The target is an HTH tetR-type domain-containing protein.

Target sequence: MPKQVDPEARRRHVVDALFRVVVRDGLQRTSLRAVADEAGLNIGSLRHYFSGQQELMRFAMRSMLERVAVRLVDRVDEIGELVDYSRREQLALCTELLAELLPLDAHRRAEVTVFLDFNTAARTDPSLADLSRQTAEGVRDLVRRVLGRLDDAGTLRPGLDRAVETEKLASLVDGLGLNGVLHPEVLDPDLCHAVLRAHIEGLAR

Starting nanobody, numbered sequentially along the chain: QVQLVETGGGLVQPGGSLRLSCTASGFSVSEYIMTWYRQAPGKQRELVAVIYSISGRTNYTDSVRGRFTISRDNTKNMVYLQMNSLKPEDTAVYYCNVLFSSSWGQGTQVTVSS

Predicted starting complex, target first:
Amino acid sequence: MPKQVDPEARRRHVVDALFRVVVRDGLQRTSLRAVADEAGLNIGSLRHYFSGQQELMRFAMRSMLERVAVRLVDRVDEIGELVDYSRREQLALCTELLAELLPLDAHRRAEVTVFLDFNTAARTDPSLADLSRQTAEGVRDLVRRVLGRLDDAGTLRPGLDRAVETEKLASLVDGLGLNGVLHPEVLDPDLCHAVLRAHIEGLAR
Amino acid sequence: QVQLVETGGGLVQPGGSLRLSCTASGFSVSEYIMTWYRQAPGKQRELVAVIYSISGRTNYTDSVRGRFTISRDNTKNMVYLQMNSLKPEDTAVYYCNVLFSSSWGQGTQVTVSS
């Protein structure tokens, strides 16, 4: 039997199991044993990644951030310069970039669930505050970049207050995530995407 | 308090090499997605390289792929950018940062000129 296991495949397997348990039970009710059972691994195998509840919660959040970051970095790289696209294409590309943060499929739903549960816990647990702050700053940074690139391309309506528009769009993304996870029968994936698209299109001159 | 200090820049000839260092204090580089960005005169800051915290995977913008290598030393709490086969278009101020952070250090100037 080979002694060399693909560490990335093992990590992905553990993360996938962790996220299924979080979606099912909530982050705060997720235990090492529940994750081990879901992954089909003995509990000792998980101690490489986390060994207690706080470490489990931080690992889930860090894993969520990594999964989202990979997709965002790849999209930004593929897009290149917005000025090379038509206005319609620019708005569509920005919509799809921000849609990576929305619960539009099982994969992204799990990520938004981790985000919501972690930030709820971080409200009363200072040991989680650093990662919670990173996500709030990250959404606003991404939104600022989107608005700035649309402005540089000449597509953004004149006279917008960038600070206000940043908070509006960041708040919209958060609200779509919250309601898309909590009330999927009211705000389904198609409507969630349509709301984002309509807002982005409304920024254009 | 959180600080990132970039060092190692300088003047180098085309085809040369430089190694940039980023010293972090106030947090552990092993817990965050670490990046190098660069900003050329008159241009916007662009992502150059990323090293992911959980997987340790790296990624690069196309213009530097195969020439630049991001790495980190968790014991020293440092991040590095090894830059080989340098070109004049690599001339920029280089910044180390946590991904999604809007707080930037002073950076380190790299100038590639014959």
């Amino acid at each position: 039997m080979p002694k060399q296991v693909d560490p990335e495949a093992r990590r992905r397997h553990v993360v996938d199991a962790l996220f299924r348990v979080v979606v099912r039970d909530g982050l705060q009710r997720t235990s090492l044993r529940a994750v081990a059972d879901e992954a089909g691994l003995n509990i000792g195998s998980l101690r490489h990644y986390f060994s207690g509840q706080q470490e489990l919660m931080r690992f889930a959040m860090r894993s969520m951030l990594e999964r989202v970051a990979v997709r965002l970095v790849d999209r930004v790289d593929e897009i290149g310069e917005l000025v090379d696209y038509s206005r319609r294409e620019q708005l569509a590309l920005c919509t799809e970039l921000l849609a990576e943060l929305l619960p539009l499929d099982a994969h992204r739903r799990a990520e938004v669930t981790v985000f919501l549960d972690f930030n709820t816990a971080a409200r009363t647990d200072p040991s989680l505050a650093d990662l919670s702050r990173q996500t709030a700053e990250g959404v606003r940074d991404l939104v600022r970049r989107v608005l700035g690139r649309l402005d540089d391309a000449g597509t953004l309506r004149p006279g917008l207050d960038r600070a206000v528009e940043t908070e509006k769009l960041a708040s919209l993304v958060d609200g779509l995530g919250l309601n898309g996870v909590l009330h999927p029968e009211v705000l389904d994936p198609d409507l969630c995407h349509a709301v984002l698209r309509a807002h982005i299109e409304g920024l254009a001159r | 308090q959180v600080q990132l200090v970039e060092t190692g820049g300088g003047l180098v000839q085309p085809g040369g090499s430089l190694r940039l260092s980023c010293t972090a204090s106030g947090f552990s580089v092993s817990e965050y997605i670490m990046t190098w960005y660069r900003q050329a005169p008159g241009k916007q800051r662009e992502l150059v390289a990323v090293i992911y915290s959980i997987s340790g995977r790296t990624n690069y913008t196309d213009s530097v792929r195969g020439r630049f290598t991001i790495s980190r030393d968790n014991t020293k709490n440092m991040v590095y950018l090894q830059m080989n086969s340098l070109k004049p278009e690599d001339t920029a101020v280089y910044y180390c940062n946590v991904l999604f952070s809007s707080s930037w250090g002073q950076g380190t100037q790299v100038t590639v000129s014959s």

All structures here are computed rather than measured, so read every effect on binding as a prediction.

Q: Does the binder swap N59V help, hurt or make no difference?

A: It makes no real difference to predicted binding. In CDR2, Asn59 only grazes the target's Val73 and Asp74, and valine only grazes Val73. Although the binder's Ile33 picks up a contact with target Glu66, the starting design remains the template, the best design so far on which each swap is made.

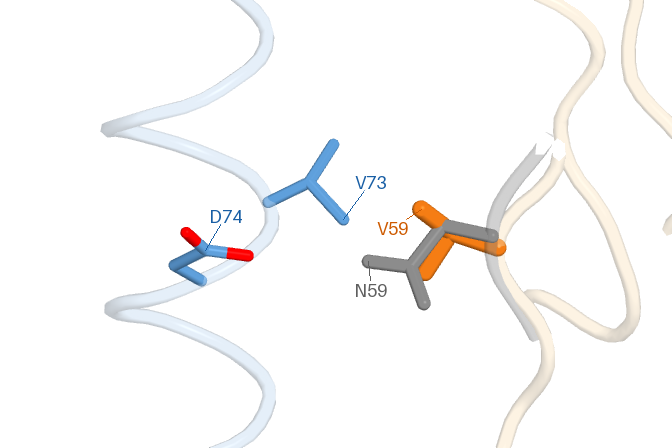
N59V beside target Val73 and Asp74, with the old side chain in gray, the new one in orange and target residues in blue. Throughout, dashed lines are the polar contacts of just the one model drawn; some don't hold up in repeat predictions, and the text doesn't count them.

Q: Is E31W a good idea or a bad idea for binding?

A: A bad idea; predicted binding drops sharply. Glu31 in CDR1 forms a salt bridge with target Arg58 and a backbone hydrogen bond to target Arg62. With tryptophan, the binder cannot be reliably placed on the target. A bulky, uncharged ring is probably a poor substitute for an acid beside these arginines.

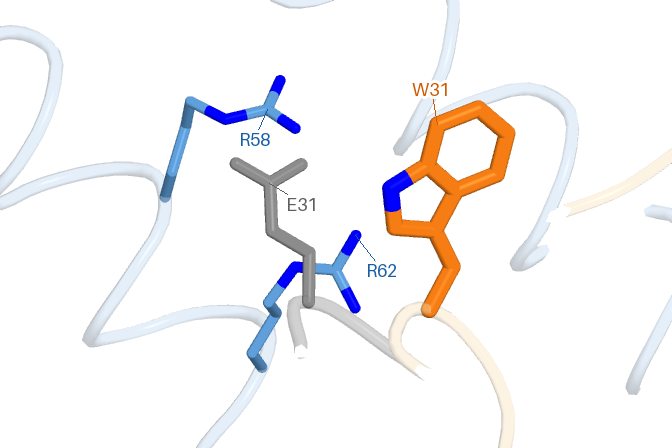
E31W with target Arg58 and Arg62.

Q: How does predicted affinity respond to L99F?

A: It rises. Leu99 in CDR3 makes a backbone hydrogen bond to target Gln134, and phenylalanine keeps it while laying its ring against target Ala69. Elsewhere, binder Ile33 meets target Glu66, binder Thr61 hydrogen-bonds to target Asp77, and the backbones of binder Phe100 and target Gly138 form a hydrogen bond. The larger side chain may help seat the whole interface. L99F joins the template.

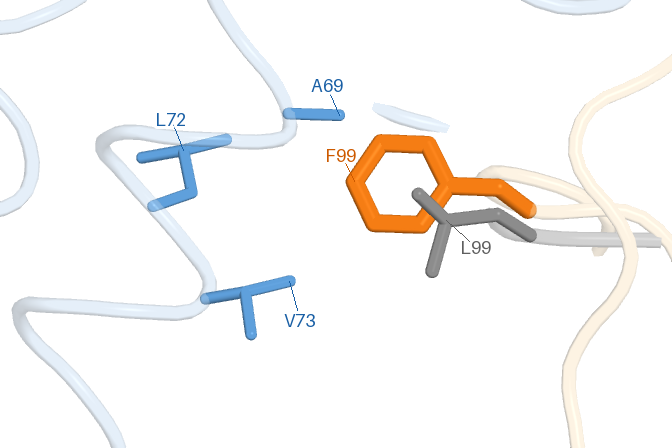
L99F with target Ala69, Leu72 and Val73.

Q: Would I54Y be worth keeping for binding purposes?

A: No, modelled binding declines. Ile54 in CDR2 nestles among the target's Arg11, Phe59, Arg62 and Ser63, with a backbone hydrogen bond to Glu66. With tyrosine the binder docks differently, and this residue instead touches target Leu65 and makes a backbone hydrogen bond to target Arg62. The long ring may not fit where isoleucine sits.

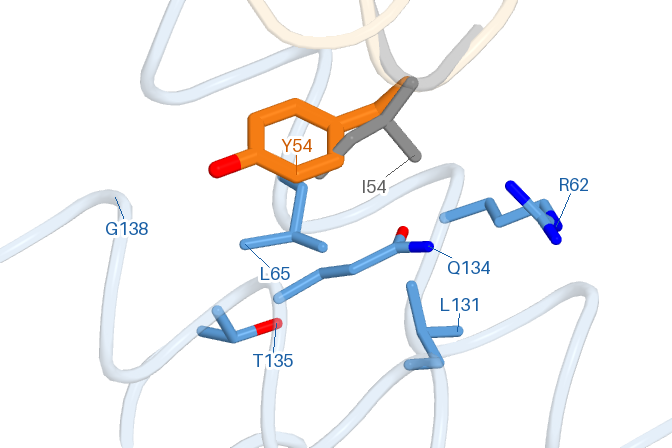
I54Y, with the old binder laid onto the new pose, near target residues including Arg62, Leu65 and Gln134.

Q: Does I33F enhance binding to the target?

A: No, binding is predicted to be greatly diminished. Ile33 in CDR1 rests against target Glu66, whereas the phenylalanine design has no dependable bound arrangement. Crowding against the target helix is a plausible cause, though there are no new contacts to confirm it.

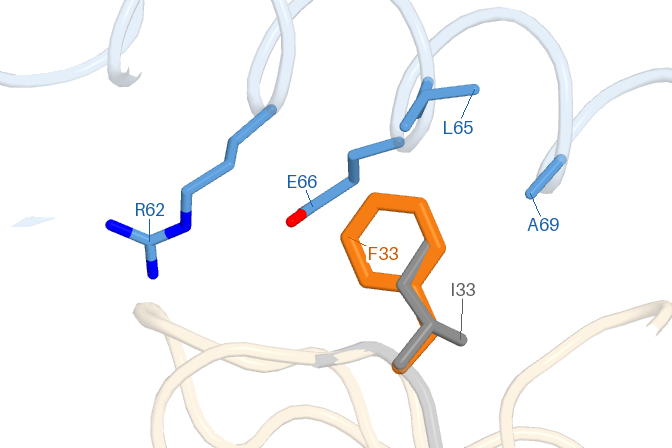
I33F, laid onto the earlier design's pose, with target Arg62, Leu65, Glu66 and Ala69.

Q: Does Y52F leave affinity intact?

A: No, computed affinity drops steeply. At this CDR2 position, both rings lie against the target's Glu66, Ala69 and Val70, so the local contacts do not explain why losing the hydroxyl costs so much. Elsewhere, binder Ile33 leaves target Glu66, and binder Thr61 loses its hydrogen bond to target Asp77. Binder Phe99 reaches target Val73, and binder Asp62 no longer sits near the like-charged Asp77, but these changes evidently do not compensate.

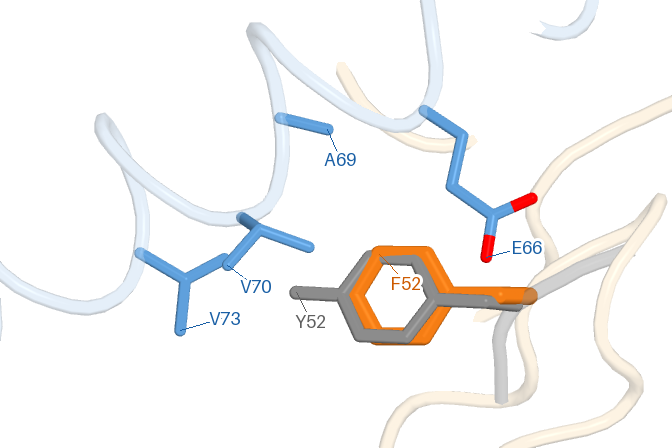
Y52F with target Glu66, Ala69, Val70 and Val73.

Q: How would you rate I54G: helpful, harmful or neutral?

A: Very harmful, by prediction. Glycine removes the CDR2 side chain that fits among target Arg11, Phe59, Arg62 and Ser63, and no convincing complex emerges. Together with the tyrosine result, this suggests a site that needs filling with a medium-sized hydrophobic group.

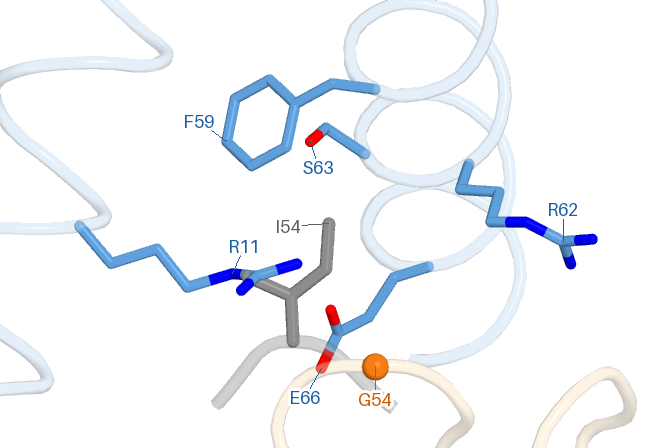
I54G with target Arg11, Phe59, Arg62, Ser63 and Glu66.

Q: What about S55G, good idea or bad?

A: Bad; expected binding falls a long way. Ser55 in CDR2 holds target Glu66 through both backbone and side-chain hydrogen bonds, while glycine makes neither and merely brushes target Arg62. Glu66 also loses its backbone hydrogen bond from binder Ile54 and its contact with binder Ile33, and the bond from binder Thr61 to target Asp77 disappears. A new salt bridge between binder Arg57 and target Glu8 does not rescue the design. Serine appears to organize the loop around Glu66.

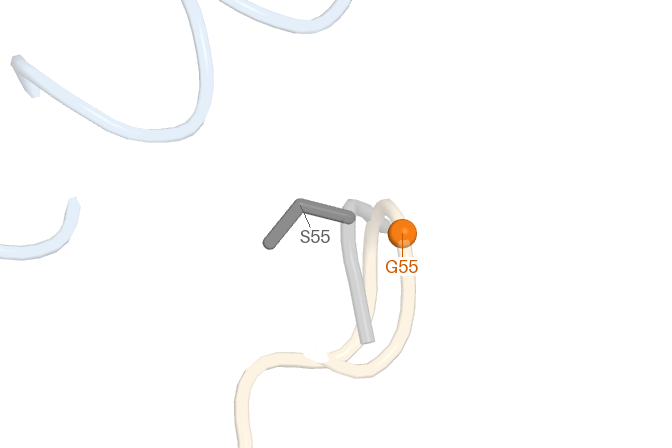
S55G, with the old binder laid onto the new pose and no target residue close enough to draw.

Q: What change in predicted affinity follows S53W?

A: It falls. Ser53 in CDR2 makes only faint contact with target Arg62 and Glu66. With tryptophan the binder takes up another position, where the new ring just skims target Gly138. A small residue with little contact may still have no room to grow.

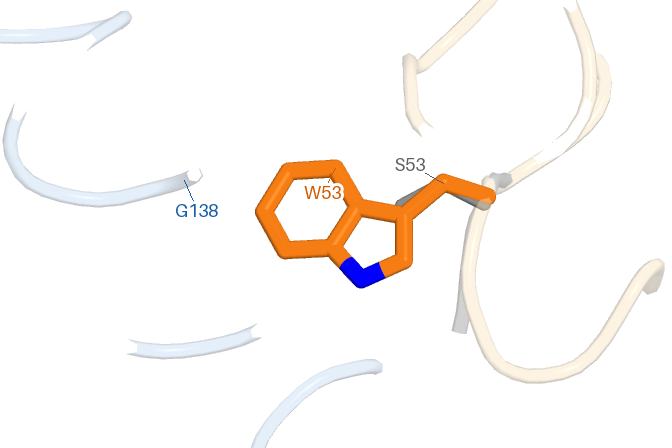
S53W, with the old binder laid onto the new pose, near target Gly138.

Q: If F100H were adopted, would it earn its place?

A: No, predicted binding declines severely. Phe100 in CDR3 presses against the target's Leu65, Leu72 and Gly138 and shares a backbone-to-backbone hydrogen bond with Gly138. Histidine retains only the packing against Gly138. Binder Phe99 gains a contact with target Val73 but loses its bond to target Gln134, and binder Thr61 lets go of target Asp77. The smaller, more polar ring seems ill suited to this leucine-lined site.

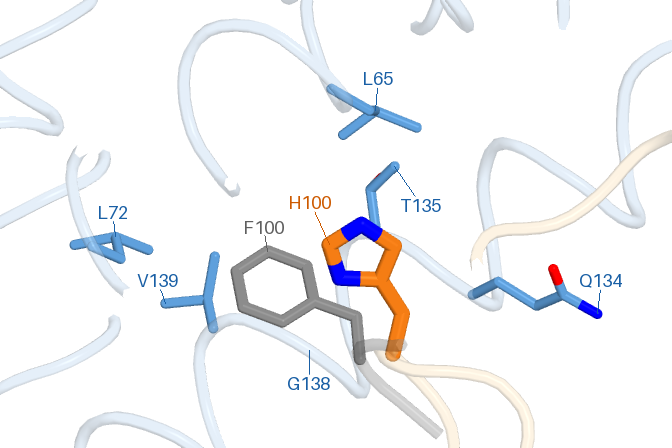
F100H among target Leu65, Leu72, Gln134, Thr135, Gly138 and Val139.

Q: Is binding enhanced by Y52E?

A: No, it is modelled as much weaker. The ring of binder Tyr52 covers target Glu66, Ala69 and Val70, and with glutamate there is no trustworthy docked structure. Lost packing and repulsion from Glu66 could both contribute. Since phenylalanine also fares badly, a ring alone does not seem sufficient here.

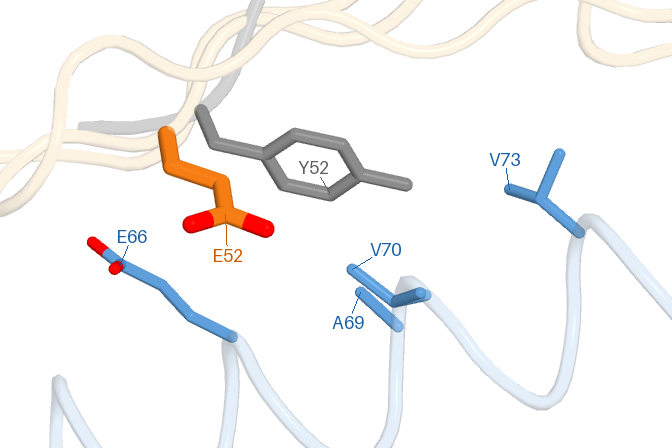
Y52E with target Glu66, Ala69, Val70 and Val73.

Q: Does F100W leave affinity where it is?

A: No, predicted affinity actually increases. Tryptophan keeps phenylalanine's packing against target Leu65, Leu72 and Gly138 and extends it to Thr135 and Val139. The backbone hydrogen bond with Gly138 is gone, as is a hydrogen bond that the template makes between binder Tyr37 and target Arg145. Filling more of the space between the target's helices probably outweighs those losses. F100W joins L99F in the template.

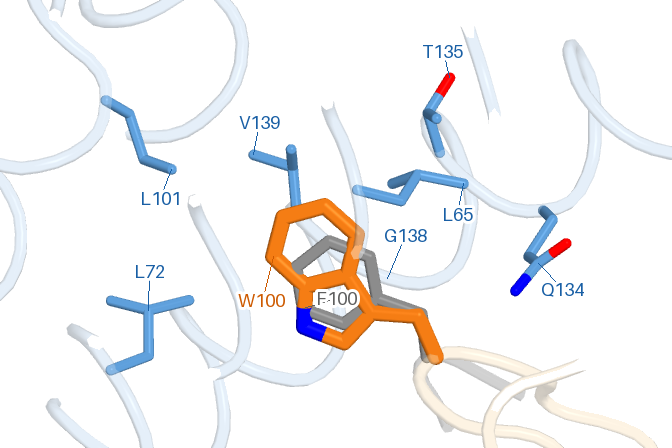
F100W among target residues including Leu65, Leu72, Thr135, Gly138 and Val139.

Q: Does N59H help, hurt or come out neutral?

A: It helps predicted binding. In the current template, binder Asn59 hydrogen-bonds to target Asp74, and histidine trades that bond for packing against target Val73. Its ring may reach a surface that the shorter valine only grazes, although valine was tried on an earlier template. N59H is carried forward.

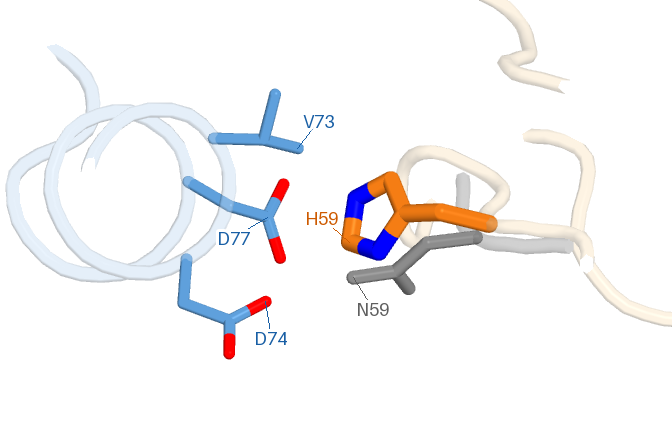
N59H with target Val73, Asp74 and Asp77.

Q: And W100Y, good idea or bad idea?

A: Neither, really; computed binding holds about steady. Tyrosine gives up tryptophan's contacts with target Leu72, Thr135 and Val139, keeps Leu65 and Gly138, and adds Ala69 and Gln134. It also hydrogen-bonds to the target backbone at Leu65 and Ala69 and restores the backbone bond with Gly138. Binder Tyr37 regains target Arg145, while binder Phe99 and Ser102 meet target Val73 and Asp141, respectively. These gains seem to balance the lost packing, and the template keeps Trp100.

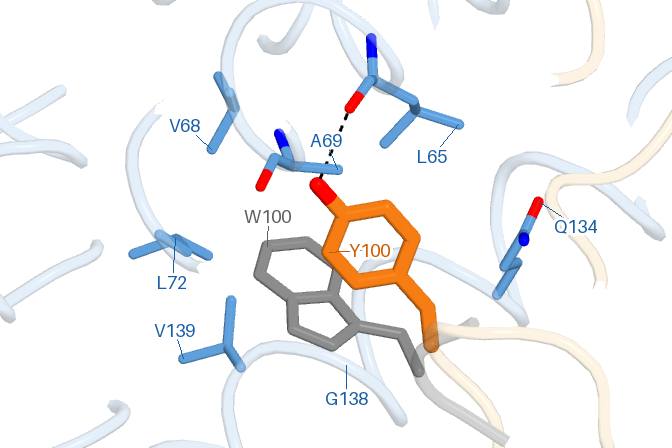
W100Y among target residues including Leu65, Ala69, Leu72, Gln134 and Gly138.

Q: What does S102E do to predicted affinity?

A: It leaves it essentially unchanged. Ser102 in CDR3 scarcely reaches target Glu137. The longer glutamate rests against that residue but brings its negative charge close to target Asp141, so added contact and repulsion may cancel. The template keeps serine.

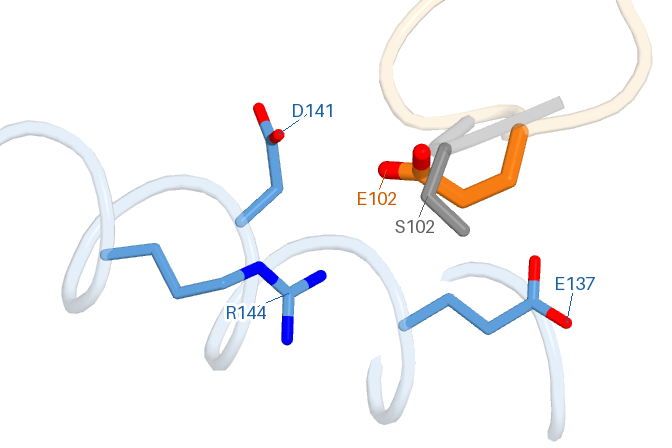
S102E with target Glu137, Asp141 and Arg144.

The best design overall carries N59H/L99F/F100W and is predicted to bind far better than the starting nanobody.

Final sequence: QVQLVETGGGLVQPGGSLRLSCTASGFSVSEYIMTWYRQAPGKQRELVAVIYSISGRTHYTDSVRGRFTISRDNTKNMVYLQMNSLKPEDTAVYYCNVFWSSSWGQGTQVTVSS

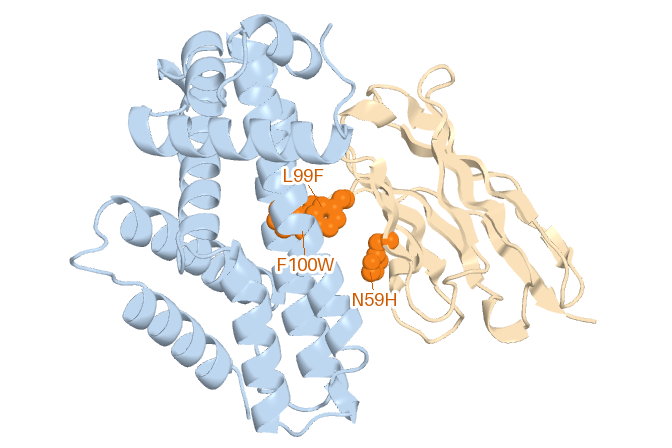
The whole final complex, with the target in pale blue, the binder in pale orange and the side chains that differ from the start as orange spheres.

Against this target, the predictions favor large aromatic side chains in CDR3. Binder Phe99 covers target Ala69, and binder Trp100 fills the site formed by target Leu65, Leu72, Thr135, Gly138 and Val139, with tyrosine a comparable choice at position 100. In CDR2, they favor histidine at position 59, against target Val73.

They also favor preserving the binder's hold on the target helix from Arg58 to Val70. That means an acidic Glu31 for target Arg58, an aliphatic Ile33 and a hydrogen-bonding Ser55 for target Glu66, Tyr52 with its hydroxyl intact, and a medium-sized hydrophobic Ile54 beside target Phe59.

The swaps predicted to weaken binding, and so best avoided, are the bulky rings tried at binder positions 31, 33, 53 and 54, glycine at 54 or 55, phenylalanine or glutamate at 52, and histidine at 100.